# Nanobody substitutions against a bacterial riboflavin kinase domain-containing protein

The binder covers a surface of strands and loops on a bacterial riboflavin kinase domain-containing protein. The strands contribute valines, a serine and several charged side chains. The loops add a tryptophan, more charges and a largely nonpolar stretch near the start of the chain.

Target sequence: MDRVNGAPAILVGKLVRGHRVASGLNRDPKFPGGSLAMQVPFFRERGLDLGGWPMGTLNVSIAPSRTVVRRPKVTFRAVKWHPTEPAEDFSFFDASIRRPQGDWVEGLVYYPHPETKPAHLQPPGLIEVLASRWIDGLGYGDAVELVLNPEQIAILPSAVTGGTGHSQP

The binder is a nanobody (VHH) of 119 residues, whose framework carries the loops CDR1, CDR2 and CDR3.

Starting design: QVQLQESGGGLVQAGGSLRLSCAASGYSISLLLMAWYRQAPGKEREFVAAIAGPKMKFYADSVKGRFTISRDNAKNTVYLQMNSLKPEDTAVYYCAADIILRGILIEYWGQGTQVTVSS

This is the structural model for those sequences.
């Protein structure tokens, strides 16, 4: 039996190193402790409580596939979380994440809108995931498995160019 | 390998309720993406609900607010509580399980259980 369109599926991605701005590991003095930690109180004021969650993102590459935003779980607009940075828009999407054959961990896709933060622009196949707890034994280059809500965020395969006759749909 | 056995289907009046069960063997459901699908005669199979982890539940728009997916890891069983049933919910309901092993997606399917909702 074939999987139907629009059903959730297990996605395989690779954990990659990001800019480390969210966690503060890039040691940028503008964002002491990381930009995510600075933002969390403002999300809590708006009804999203990330208390107890690790203050960092897991950067997951699904390239050459990419994401398309559909209907986010929640969007916060014009969040003024930093005294000198412009206000930003943030969207969040439901996610479940794990190491292969590990337990599923509750998470959220974290999406600062590129229109309000061009410096945070990411490659199309990069997904930033907040996990509700640390995932032991997970390092850069490791495979990770995701389940996303296709009604919130869809996955598109890479474009296939016509050419030498090796193209497949 | 994983085997899936659905139960709990039957005939029910519109507005009624049923609870479907999917007993799994051969693998822990806590490690699987578990799902319910349905297929009415002459129509394509459609997604109903899925669960991946204790809090990650997904629903088709047509069933949101009426159906609830849940699991019991100790019994290795997934449930679909179907409330406020409509004649349009009439279908064979299938349990499905997905896992990736050594980079290969493996899909398991139950044999299905008939749900019939009379007007």
């Amino acid at each position: 039996m074939d999987r139907v369109n629009g059903a959730p599926a297990i996605l395989v991605g690779k954990l990659v190193r990001g800019h480390r701005v969210a966690s503060g590991l890039n040691r940028d003095p503008k964002f002491p402790g990381g930009s995510l930690a600075m933002q969390v109180p403002f999300f809590r004021e708006r009804g999203l409580d990330l208390g107890g969650w690790p203050m960092g993102t897991l950067n997951v590459s699904i390239a050459p596939s990419r994401t398309v935003v559909r209907r986010p779980k929640v969007t916060f607009r014009a969040v003024k979380w930093h005294p000198t940075e412009p206000a930003e828009d943030f969207s969040f999407f439901d996610a479940s994440i794990r190491r292969p054959q590990g337990d599923w961990v509750e998470g959220l896709v974290y999406y600062p809108h590129p229109e309000t933060k061009p410096a945070h622009l990411q490659p199309p196949g990069l997904i930033e995931v907040l996990a509700s707890r640390w995932i032991d034994g997970l390092g850069y280059g490791d495979a990770v498995e995701l389940v996303l809500n296709p009604e919130q965020i869809a996955i598109l395969p890479s474009a296939v160019t016509g050419g030498t006759g090796h193209s497949q749909p | 390998q994983v085997q899936l056995q659905e139960s709990g289907g039957g005939l029910v009046q519109a507005g009624g309720s049923l609870r479907l069960s999917c007993a799994a063997s051969g693998y822990s459901i806590s490690l699987l993406l578990m799902a319910w699908y349905r297929q009415a005669p002459g129509k394509e199979r459609e997604f109903v609900a899925a669960i991946a982890g204790p809090k990650m539940k997904f629903y088709a728009d047509s069933v949101k607010g009426r159906f609830t997916i849940s699991r019991d890891n100790a019994k290795n069983t997934v449930y679909l509580q179907m409330n406020s049933l409509k004649p349009e919910d009439t279908a064979v309901y299938y349990c499905a399980a997905d896992i990736i092993l050594r980079g290969i997606l493996i899909e398991y399917w139950g044999q299905g259980t008939q749900v019939t909702v009379s007007s």

Numbering runs sequentially along each chain, without an antibody scheme. Every structure and outcome here is computed, and nothing has been measured. Each round makes a substitution in the reference, meaning the best design so far, and compares the variant with it.

## Round 1: leucine 33 to arginine

What happens when CDR1's leucine 33 becomes arginine?

Prediction: The variant ranks far worse, and the starting design remains the reference. Leu33 rests against the target's Ala9, Ile10 and Val147, whereas with arginine the nanobody cannot be placed reliably. A long, charged side chain probably fits poorly on this nonpolar patch.

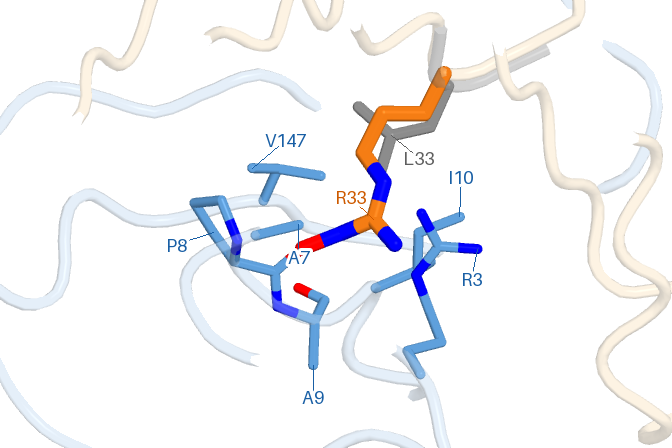
Leucine 33 to arginine, with the old side chain gray, the new one orange and target residues, including Ala9, Ile10 and Val147, blue. Only one of the repeated predictions is pictured each time, with dashes for its possible hydrogen bonds; the text goes by what most predictions agree on, which may be fewer bonds.

## Round 2: tyrosine 59 to asparagine

Does changing tyrosine 59 to asparagine in CDR2 matter?

Prediction: The substitution is predicted to be harmless, but it is not carried forward. Both side chains only graze the target's Glu151, so the ring appears to add little to the interface.

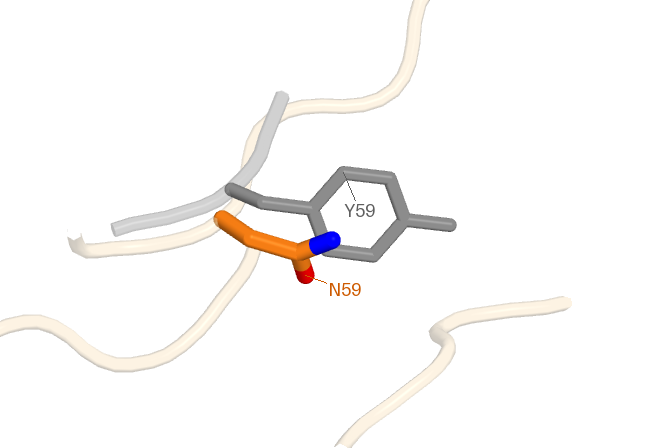
Tyrosine 59 to asparagine, with no target residue near enough to be drawn.

## Round 3: glycine 53 to asparagine

How does CDR2 respond to changing glycine 53 to asparagine?

Prediction: Predicted affinity falls sharply, so glycine stays. Gly53 only brushes the target's Trp104, while asparagine lies against that ring and hydrogen bonds to the target's Ser96. The binder's Ala50 and Met56 also gain contacts.

However, backbone hydrogen bonds from binder Leu32 to target Trp104 and from binder Ala52 to target Ser96 disappear, and binder Leu33 leaves target Val147. Making room for the side chain may disturb the surrounding fit.

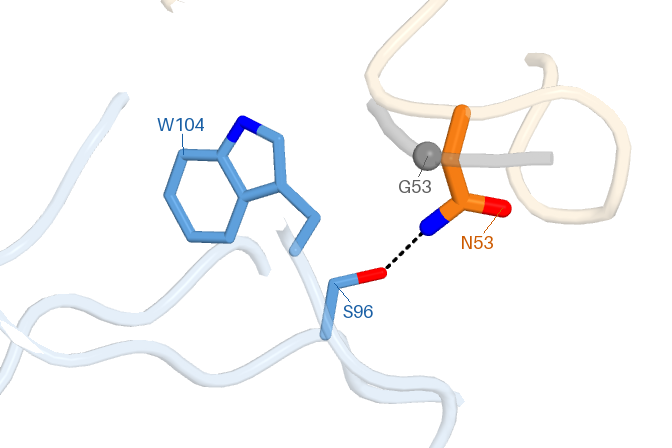
Glycine 53 to asparagine, beside the target's Ser96 and Trp104.

## Round 4: tyrosine 27 to asparagine

What follows from changing tyrosine 27 to asparagine in CDR1?

Prediction: This variant is far inferior by the score and is set aside. Tyr27 makes only glancing contact with the target's Gln101, yet the asparagine variant has no dependable modelled placement. So faint a contact does not explain so large a loss.

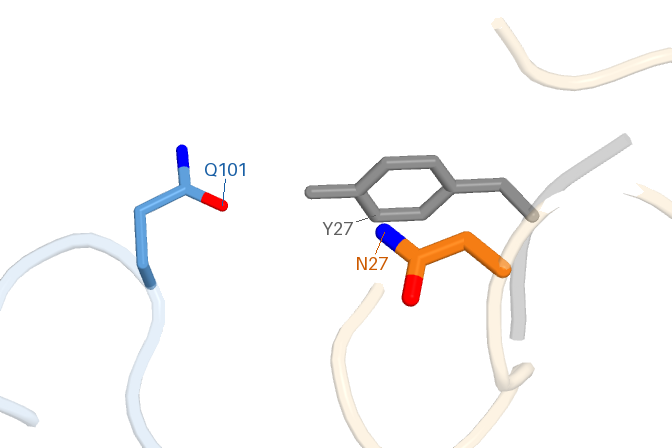
Tyrosine 27 to asparagine, near the target's Gln101.

## Round 5: glutamate 107 to phenylalanine

What is the effect of changing glutamate 107 to phenylalanine in CDR3?

Prediction: Predicted affinity increases, and the variant becomes the reference. Glu107 forms a salt bridge with the target's Arg3, and phenylalanine instead lies against that arginine, whose flat charged group and hydrocarbon stem can both suit a ring. Binder Leu33 also gains contact with target Pro8, and binder Asp98 with target Ile10, so the benefit may come partly from these neighbors.

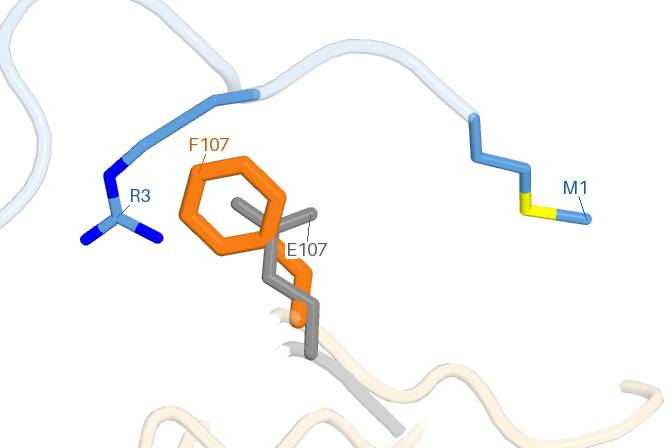
Glutamate 107 to phenylalanine, with the target's Met1 and Arg3.

## Round 6: isoleucine 104 to tyrosine

How does the design fare when the binder's isoleucine 104 becomes tyrosine?

Prediction: It ranks far worse, and the reference is unchanged. Neither side chain at this CDR3 position keeps a lasting contact with the target, so the contacts leave the result unexplained. An effect on the loop's own shape is one possibility.

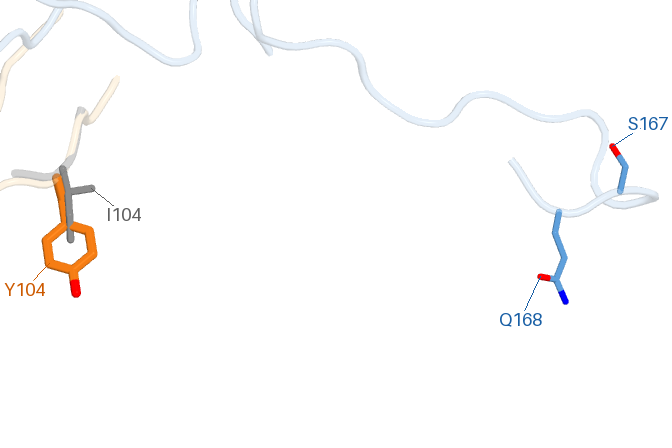
Isoleucine 104 to tyrosine, with the target's Ser167 and Gln168.

## Round 7: leucine 101 to arginine

What does changing leucine 101 to arginine do in CDR3?

Prediction: Predicted affinity holds about level, and leucine is retained. Leu101 just reaches the target's Gln101, and arginine finds no consistent partner. The position seems peripheral enough to accept a charge.

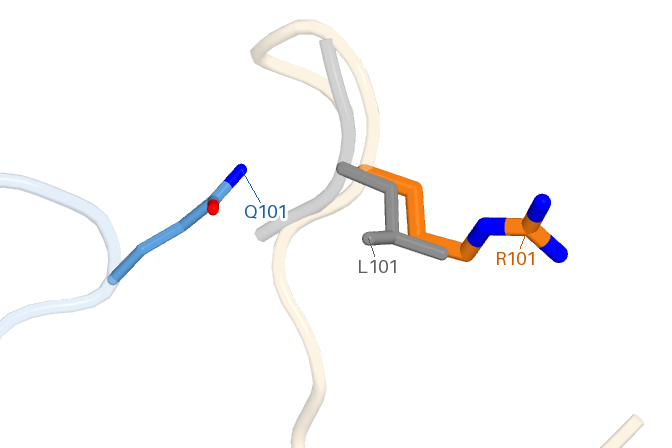
Leucine 101 to arginine, near the target's Gln101.

## Round 8: isoleucine 100 to arginine

What about the adjacent substitution, isoleucine 100 to arginine?

Prediction: Predicted affinity decreases, so isoleucine stays. Ile100 sits against the target's Ile10, Val12 and Glu145. Arginine keeps the Val12 and Glu145 contacts and adds a salt bridge to Glu145, but loses Ile10. The new charge pair apparently does not repay the lost nonpolar contact.

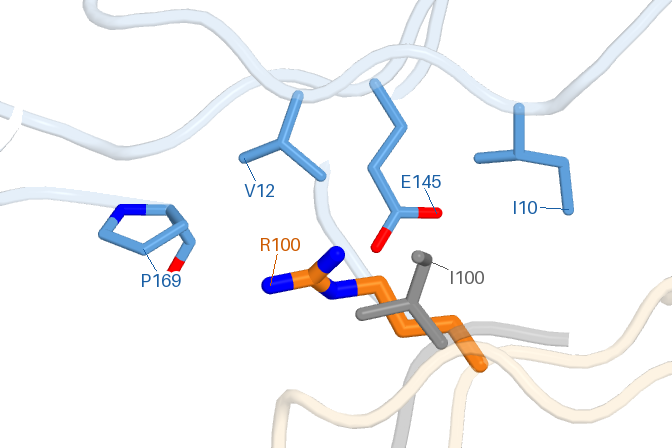
Isoleucine 100 to arginine, among the target's Ile10, Val12 and Glu145.

## Round 9: glycine 53 to alanine

How does changing glycine 53 to alanine, which adds a methyl group, compare with the reference?

Prediction: The substitution is predicted to be harmful and is dropped. Like glycine, alanine skims the target's Trp104, and it also lightly meets Ser96. As with asparagine, binder Ala52 loses its backbone hydrogen bond to target Ser96, and binder Leu33 loses target Val147. The loop may need glycine's small size or backbone freedom here.

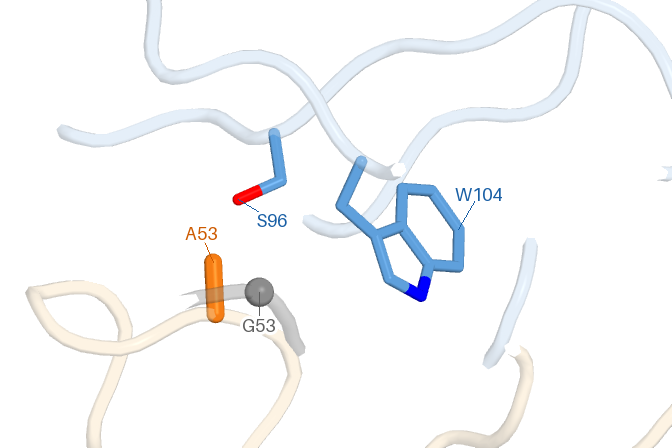
Glycine 53 to alanine, next to the target's Ser96 and Trp104.

## Round 10: alanine 52 to valine

What happens when CDR2's alanine 52 becomes valine?

Prediction: The variant is superior by the score and becomes the reference, carrying Val52 with Phe107. Valine keeps alanine's contacts with the target's Trp104 and Val147, although the backbone hydrogen bond to Ser96 goes. Binder Leu31 gains a backbone hydrogen bond to target Trp104, and binder Pro54 settles against target Trp104 and Val105. A somewhat larger nonpolar group plausibly fills this spot better and helps seat the nearby loops.

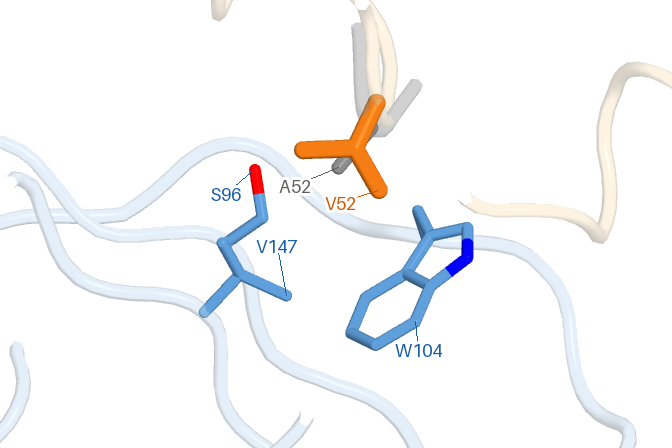
Alanine 52 to valine, with the target's Ser96, Trp104 and Val147.

## Round 11: phenylalanine 107 to glutamate

With Val52 present, what comes of returning phenylalanine 107 to glutamate?

Prediction: The variant ranks about the same, and Phe107 remains. The ring's contact with the target's Arg3 is lost, and glutamate does not recover its earlier salt bridge, while binder Phe47 picks up target Gly6. The advantage of phenylalanine in round 5 therefore seems to depend on the rest of the design.

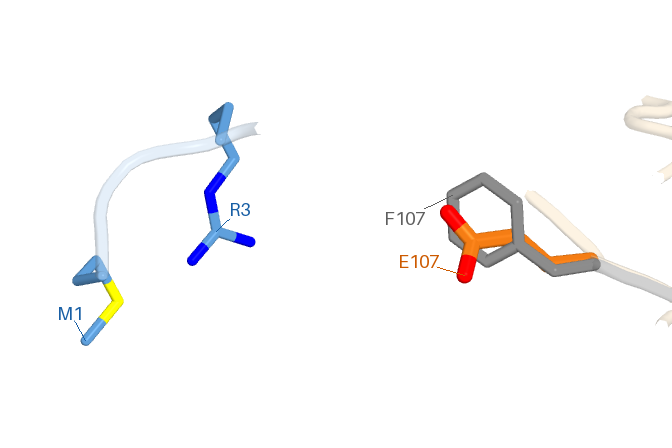
Phenylalanine 107 to glutamate, beside the target's Met1 and Arg3.

## Round 12: valine 52 to lysine

How does changing valine 52 to lysine affect the design?

Prediction: Predicted affinity falls steeply, and valine is kept. Val52 nestles against the target's Trp104 and Val147, but lysine yields no trustworthy model of the complex. A site that accommodates alanine and valine is probably too tight and too nonpolar for a long, charged chain.

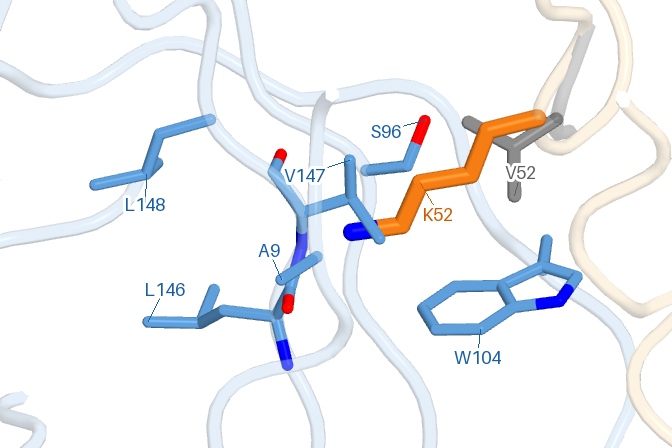
Valine 52 to lysine, with the variant laid onto the earlier design's pose near the target's Ser96, Trp104 and Val147.

## Round 13: leucine 33 to isoleucine

What results from changing leucine 33 to isoleucine, its isomer?

Prediction: The variant ranks far worse, so leucine stays. Leu33 meets the target's Pro8, Ala9, Ile10 and Val147. Isoleucine keeps only Ile10 of these and reaches the target's Trp104 instead.

The contacts that binder Leu31 and Pro54 gain in round 10 vanish, while new ones form with the target's Gly6, Gly102 and Asp103. Branching closer to the backbone may shift CDR1, which suggests that shape matters here as well as hydrophobicity.

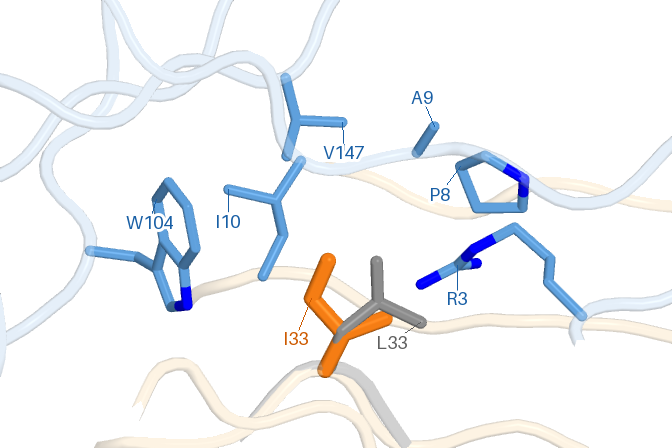
Leucine 33 to isoleucine, among the target's Pro8, Ala9, Ile10, Trp104 and Val147.

## Round 14: aspartate 98 to glutamate

Does lengthening aspartate 98 to glutamate in CDR3 alter the ranking?

Prediction: The two designs are about equal by the score, and aspartate is retained. Asp98 forms a salt bridge with the target's Arg3. Glutamate instead leans on the target's Ile10 and hydrogen bonds to its backbone, an exchange that appears roughly even.

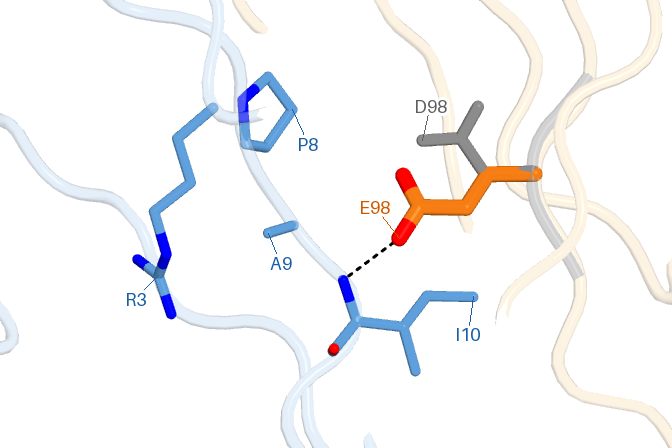
Aspartate 98 to glutamate, with the target's Arg3 and Ile10.

## Round 15: phenylalanine 58 to isoleucine

What does changing phenylalanine 58 to isoleucine do in CDR2?

Prediction: Predicted affinity rises, and Ile58 joins Val52 and Phe107 in the reference. Phe58 touches the target's Pro8, Val147, Leu148, Asn149 and Pro150. Isoleucine keeps Pro8, Asn149 and Pro150, while binder Met56 gains target Val147.

Elsewhere, binder Leu33 loses target Pro8 and Val147, binder Ala50 loses Pro8, and binder Lys64 approaches the like-charged target Arg71. The smaller side chain may leave Met56 more room, but these mixed changes do not clearly explain the gain.

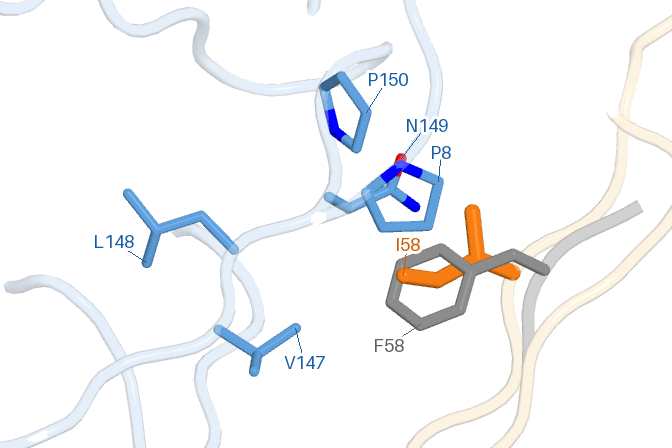
Phenylalanine 58 to isoleucine, beside the target's Pro8, Val147, Leu148, Asn149 and Pro150.

## Round 16: tyrosine 27 to proline

How does CDR1 respond to changing tyrosine 27 to proline?

Prediction: Predicted affinity is essentially unchanged, and tyrosine stays. In this reference Tyr27 hydrogen bonds to the target's Gln101, while proline makes no persistent contact. The bond and the ring both seem dispensable, so the loss in round 4 may reflect something particular to asparagine or to that earlier design.

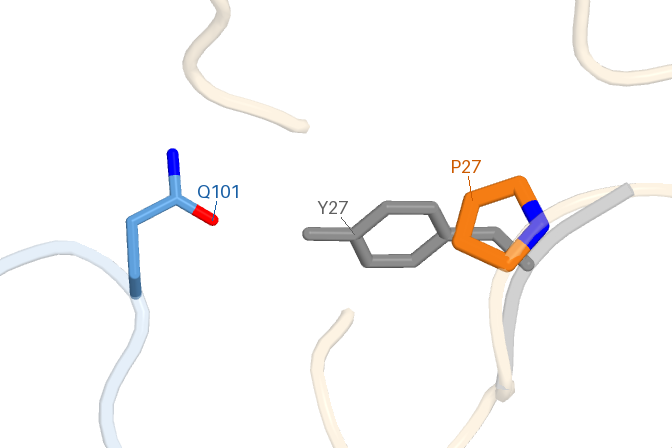
Tyrosine 27 to proline, near the target's Gln101.

## The final design

The best design overall is the reference from round 15. It combines alanine 52 to valine, phenylalanine 58 to isoleucine and glutamate 107 to phenylalanine. It ranks far better than the start, and its interface is predicted with confidence.

Final sequence: QVQLQESGGGLVQAGGSLRLSCAASGYSISLLLMAWYRQAPGKEREFVAAIVGPKMKIYADSVKGRFTISRDNAKNTVYLQMNSLKPEDTAVYYCAADIILRGILIFYWGQGTQVTVSS

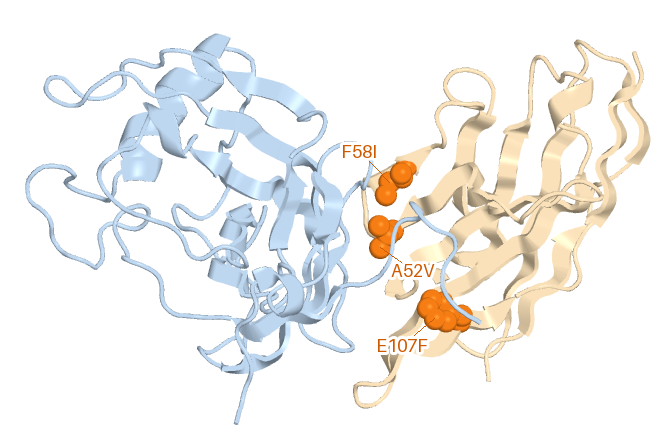
The whole final complex, with the target pale blue, the binder pale orange and the side chains that differ from the start as orange spheres.

## What this target wants from a binder

The predictions favor closely fitted nonpolar side chains over the target's Pro8, Ala9, Ile10, Trp104 and Val147. On the binder, this means leucine at 33, valine at 52 and isoleucine at 58 and 100, with glycine preserved at 53. The binder's Tyr37, Phe47, Pro54 and Met56 extend the modelled packing. Phenylalanine at 107, against target Arg3, is favored in one setting and neutral in another.

Polar contacts accompany this packing in the final model. The backbone of binder Leu31 bonds to target Arg98 and Trp104, and the binder's Lys55, Lys64 and Asp98 pair with the target's Glu106, Glu151 and Arg3, respectively. Binder positions 59, 98 and 101 tolerate the substitutions tried.

The predictions disfavor long, positively charged side chains at binder positions 33, 52 and 100, isoleucine at 33, and alanine or asparagine at 53. They also disfavor asparagine at 27 and tyrosine at 104, so a binder residue with little target contact is not necessarily free to change.